# A three-helix minibinder against a bacterial DUF402 domain-containing protein

Target: MSRQIHFEYHRPGKKTVVYREALVLDRPDVKVLLQEHFSGNNVLVADTVALERSAPIVWFIITDSWHDIGRFHLADGTFTGWYTNLSKPVEFKGDHWIGNDLFLDLWQPANGDPVWLDEHELDAAIGAGLIDVATRQRVSNERALIDLQLRQQAWPPPIARDMDLGQVRDLLAT

Starting binder: MDEQEFIKELGRRLLRPPNRFEREMRRLEKGMGPSGREKAEEAFNRFMDRAISVLTELQDRHDEEQERREE

Predicted structure:
């Protein structure tokens, strides 16, 4: 039986959401989760579908990192790209994990140029006093470092680049 | 190691905590009150911002050289 994680996700000024995801890999440096069926509406970036309702998502939760990475798909499992989410480090409390989203996201399509999303949401949260100064600077630094990796054609990290949906499903079937 | 590999490798290490600076900063912060921790975190983040600016300048210079060579 695969271990199920209850991922409690907070966005400042937004309703808390809890996701249920299968734990695929549990290494000290990275955890890999499979969300079998995305429950939201289709996600579009620049008029292209990045993520379909009911599609699988592979999440790479990097320990102590201010980002996590999702491998996105269409409902039929076709890979569409990587979604890098900026957040505070995930807190691992047994089967109950806690994430604190910081709104800023990077979309890196399978074909095409990467794009940063939702800058206005981060700006709005800062203006409302929901994000402190240290956190704002930390997010800015994380973004700049990721941008350097993109310019070096070195993003996403190897595990997120190389571990695909088929491998993830194979790991769960053992 | 050339400059491009250096920028890539250093950037990757700065993104992958805990690095040595981060470990030492956490150790120092444990001995501080809430106000002291906040100030220490701000100072560390400002230091990191300056370091990242240097890496960005090196990358900008490289990209400009590449554009000239491709013209």

All structures and changes in binding described here came from computation, not measurement.

## The first and third helices

Trial 1, L15->A + R26->Y + E41->Q, was predicted to bind far worse than the starting binder, the initial template. No reliable pose emerged. L15, in helix 1, had rested against target H67, E142, L145, I146, Q149 and W155, while R26 and E41 contributed little contact. Shortening the leucine may have hurt, but its effect was not isolated.

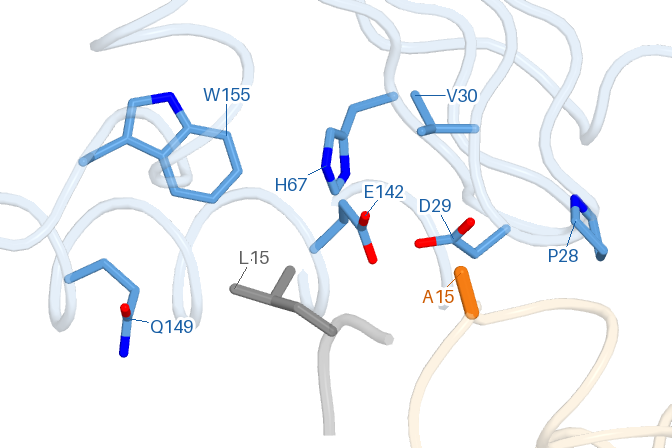
L15->A overlaid on the template pose near target H67, E142, Q149 and W155, with the old side chain gray, the new one orange and target residues blue. Here and below, any dashes link polar atoms that lie close in one sampled model; the discussion ignores those that don't recur across predictions.

In trial 2, P18->R + M48->Y + T56->H underperformed badly in silico and yielded no dependable complex. Loop residue P18 had only grazed target D64, and helix 3 residues M48 and T56 had brushed target N141, L148 and R151. Those light contacts did not explain the loss, although the larger replacements may have crowded the surface.

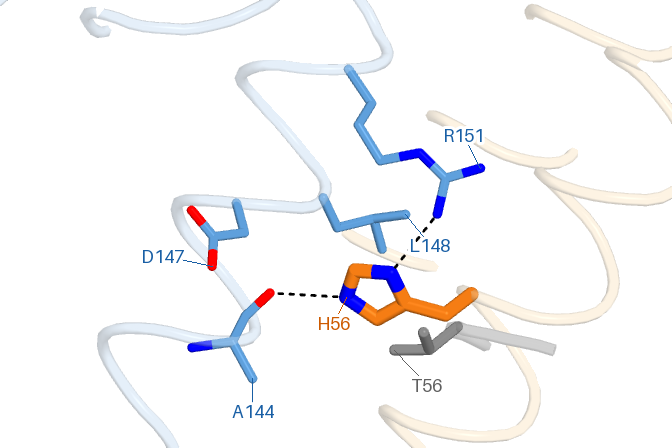
T56->H on the template pose, beside target L148 and R151.

Trial 3, G11->T + N45->Y + D49->A, was predicted to bind better and became the template. Where glycine had hardly reached the target, T11 packed against target L145, L148 and Q149 and hydrogen-bonded to Q152, plausibly filling a gap with its methyl and hydroxyl groups. Y45 traded a hydrogen bond to the target A134 backbone for packing on that residue, and A49 stayed peripheral. The credit could not be divided.

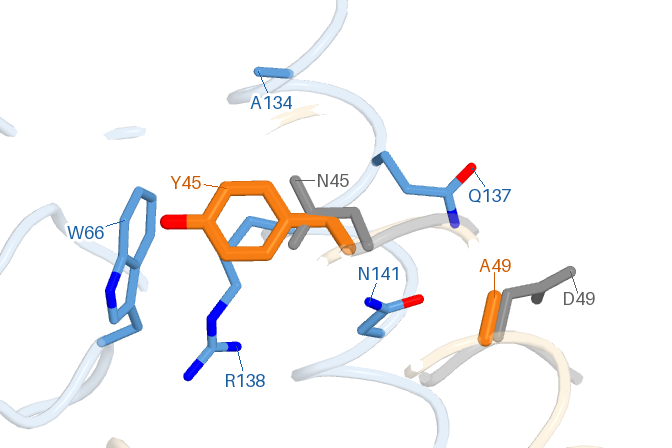
N45->Y + D49->A near target A134, Q137, R138 and N141.

Trial 4, E42->Q + I52->L + D60->H, fell far below this template in silico. The binder adopted a different pose. Position 42 left target V133 and A134, position 52 left target L145, and H60 lay by target D132, having lost aspartate's salt bridge to target R151. Together, these helix 3 residues may have held the original orientation.

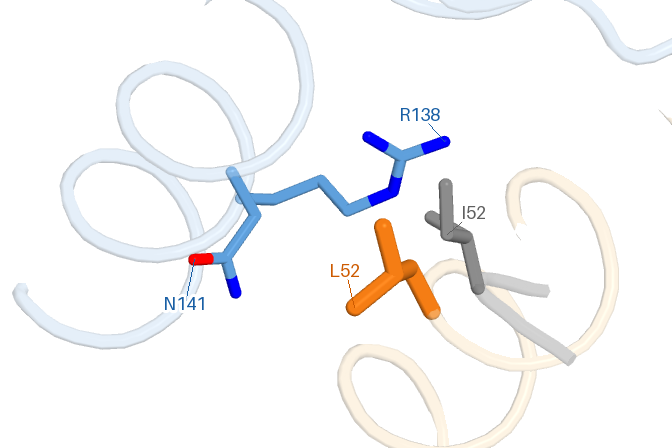
I52->L near target R138 and N141, with the template overlaid on the new pose.

## Position 15 and the end of helix 3

For trial 5, L15->R + T56->I, predicted binding was much worse. L15 had packed on target L145 and Q149, but neither new residue made lasting contact, and binder T11 lost target L145. A long, charged side chain probably suited this partly hydrophobic patch poorly.

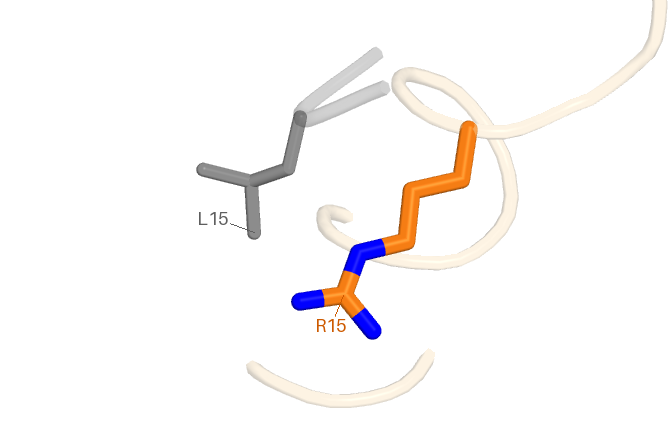
L15->R with the template overlaid on the new pose, and no target residue near enough to draw.

Trial 6, L15->R + E42->A, also underperformed by a wide margin in silico. The pose was too uncertain to interpret. Besides repeating the arginine, it shortened a helix 3 side chain that had lain against target V133 and A134.

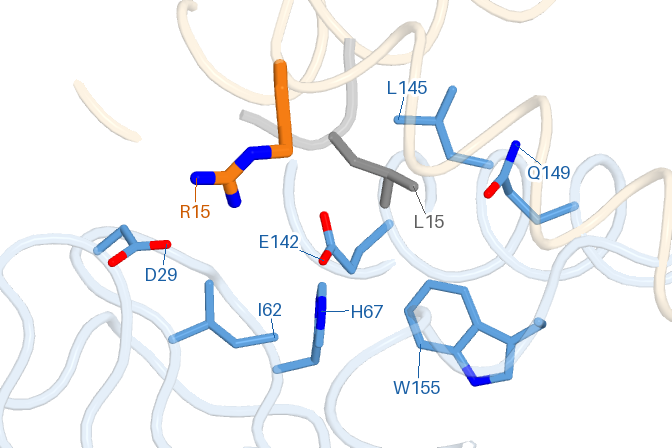
L15->R on the template pose, among target H67, E142, L145 and W155.

Q4->L + Q59->N, in trial 7, was predicted to bind far worse, with no settled pose. Binder Q4 had only skimmed target Q152, whereas Q59 had hydrogen-bonded to it and packed on target L148 and R151. Asparagine, one carbon shorter, may have lacked the reach.

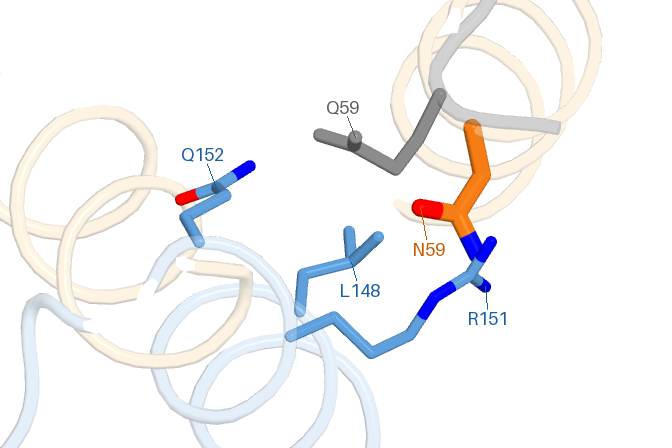
Q59->N on the template pose, facing target L148, R151 and Q152.

Trial 8, L15->A + M48->Q + A49->S, performed about the same in silico, and the template was kept. A15 still touched target L145 but lost Q149. Q48 gave up methionine's packing on target R138 and added a hydrogen bond to target N141, while S49 stayed marginal. Alanine at 15 was thus tolerated here, cautioning against blaming it alone for trial 1.

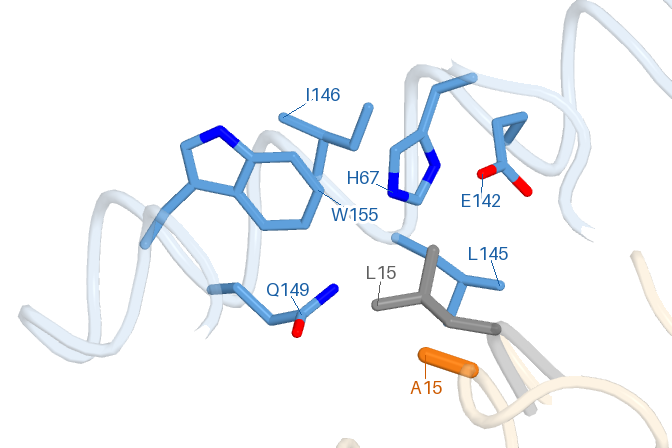
L15->A near target L145, I146, Q149 and W155.

## The middle of helix 3

Trial 9, R46->K + M48->R, was predicted to bind worse. K46 lost arginine's faint contact with target Q137. R48 still packed on target N141, but put a positive charge beside target R138, where methionine had been neutral. Repulsion was a plausible cause.

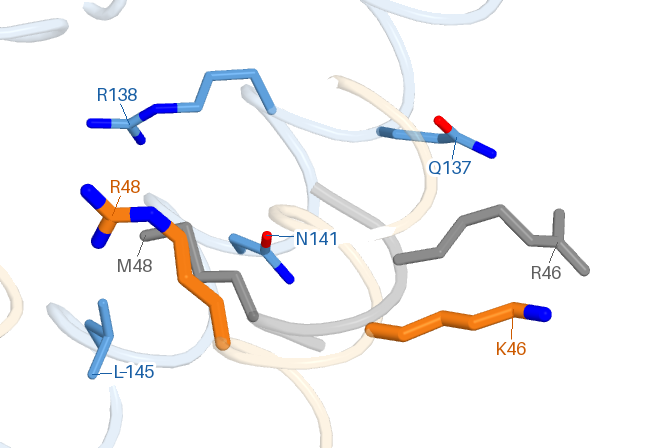
M48->R + R46->K near target Q137, R138 and N141.

In trial 10, E42->A + M48->F + Q59->V underperformed severely in silico. No trustworthy pose was found. The mutations replaced E42's contact with target V133 and A134, put a rigid ring near target R138 and N141, and removed the amide that had bonded to target Q152. Any of these could have mattered.

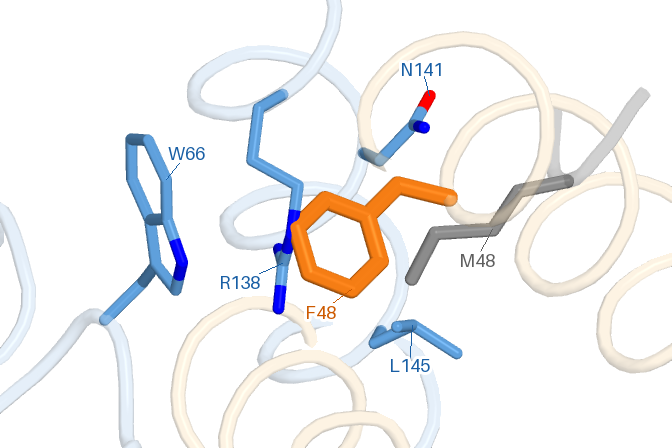
M48->F on the template pose, by target R138, N141 and L145.

Trial 11, L14->V + Y45->I, was predicted to bind much worse and likewise left the pose unresolved. Binder L14 had covered target L145, and Y45 had spanned target A134, Q137 and R138. Both replacements were shorter and beta-branched, perhaps costing reach and helix stability.

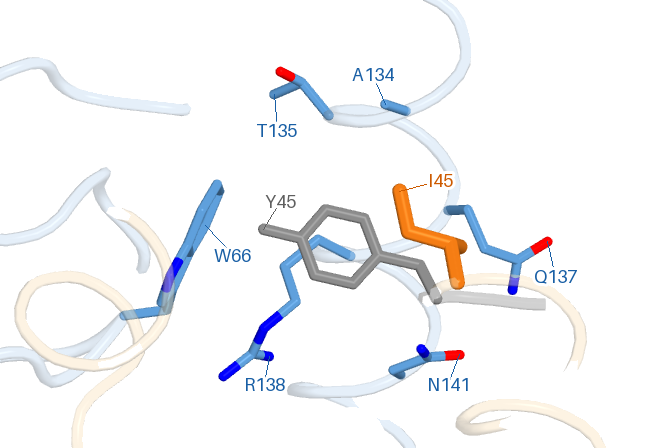
Y45->I on the template pose, near target A134, Q137, R138 and N141.

E38->Y + Y45->E, in trial 12, outperformed the template in silico and replaced it. E38 had held a negative charge near target D132, whereas neutral Y38 packed against that residue. E45 gave up packing on target A134 but formed a salt bridge with target R138 and an additional hydrogen bond to target N141. Better charge matching at both sites probably contributed.

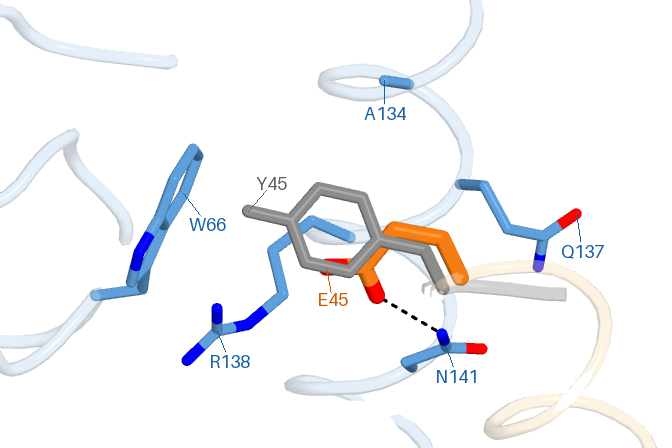
Y45->E beside target Q137, R138 and N141.

## The loop and the contacts around target R138

Trial 13, P18->S + R26->A, was predicted to bind worse than the updated template. Position 18 lost its slight touch on target D64, and position 26, in helix 2, had no stable contact before or after. Elsewhere, binder L15 lost target I146, P17 lost target S65, and E22 lost its salt bridge to target R138. Removing the proline may have loosened the loop.

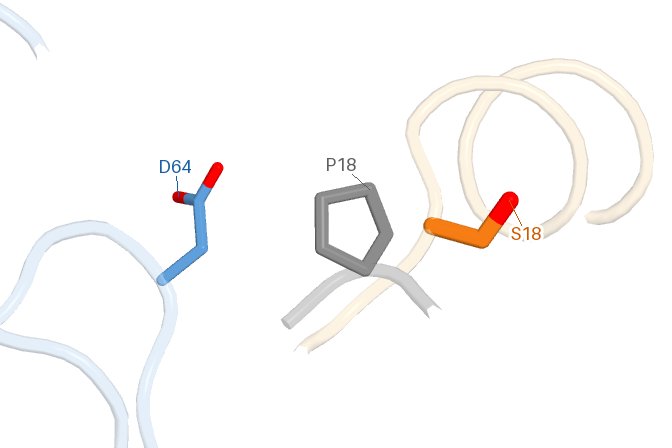
P18->S near target D64.

With K8->I + E22->D, trial 14 greatly underperformed in silico. I8 kept lysine's packing on target Q152 and made a backbone hydrogen bond to target Q149, but lost target A154. D22 no longer paired with target R138, suggesting that the salt bridge needed glutamate's length.

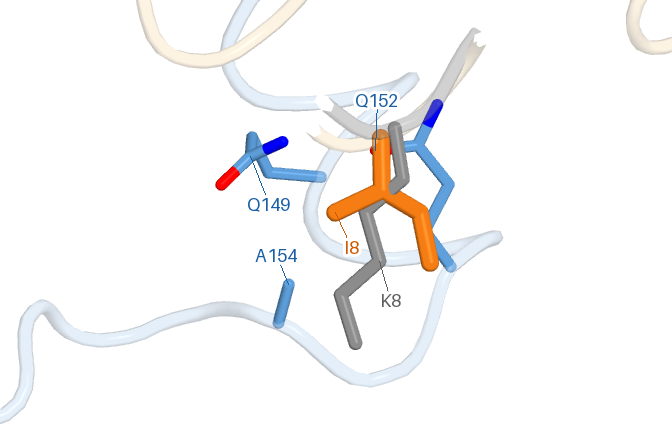
K8->I beside target Q149, Q152 and A154.

Trial 15, E42->A + E45->Y, was predicted to bind far worse. A42 lost target V133 and only brushed A134. The restored tyrosine packed on target A134 again, but forfeited the salt bridge to target R138 and the extra hydrogen bond to N141.

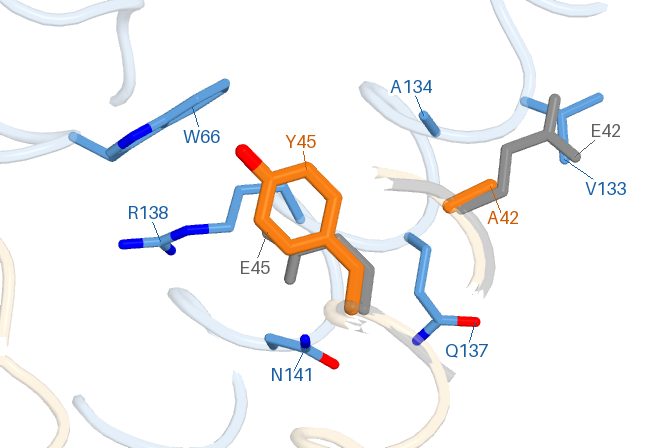
E45->Y + E42->A near target V133, A134, R138 and N141.

In trial 16, L15->R + P18->S + E45->Y trailed the template badly in silico. This time R15 formed a salt bridge with target E142 and a hydrogen bond to target Q149, though it lost target I146. S18 shifted from target D64 toward R138, binder P17 left target D64 and S65, and Y45 again lacked the salt bridge. The new polar contacts apparently did not compensate.

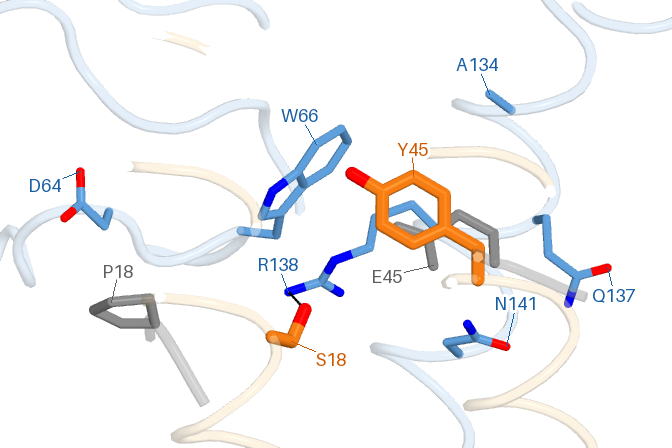
E45->Y + P18->S with target D64, R138 and N141.

For trial 17, R16->A + E45->Y, predicted binding was again far worse. Loop position 16 had no persistent target contact in either form. Y45 lost the same polar interactions, and binder T11 slipped off target L145. This pointed most directly to the value of E45, although a structural role for R16 remained possible.

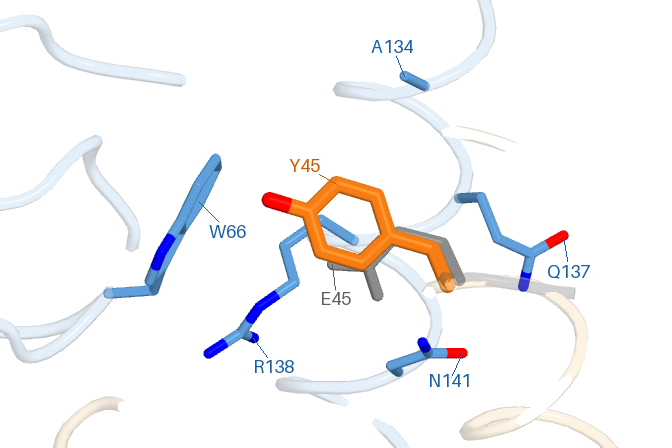
E45->Y near target A134, Q137, R138 and N141.

## The whole interface

The best design was the trial 12 template, carrying G11->T + E38->Y + N45->E + D49->A. It was predicted to bind far better than the starting binder, with a confidently modelled interface.

Final binder: MDEQEFIKELTRRLLRPPNRFEREMRRLEKGMGPSGRYKAEEAFERFMARAISVLTELQDRHDEEQERREE

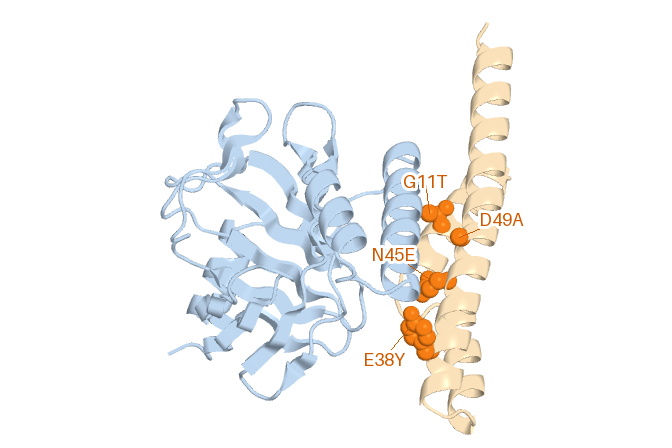
The final complex, with the target pale blue, the binder pale orange and side chains that differ from the start as orange spheres.

The predictions favored nonpolar cover for target L145 and L148, supplied by binder T11, L14, L15, I52 and L55. Around it, binder T11 and Q59 hydrogen-bonded to target Q152, K8 lay on target Q152 and A154, and P17 rested on target D64 and S65. They also favored acids facing the target's arginines, with binder E22 and E45 at R138 and binder D60 and D63 at R151, and a neutral residue at binder position 38 beside target D132.

The predictions argued against arginine at binder positions 15 and 48, aromatic rings at 48, shorter side chains at 22 and 59, and replacing P18, E42 or, once installed, E45. Every trial combined mutations, so these preferences remained inferences from patterns and modelled contacts.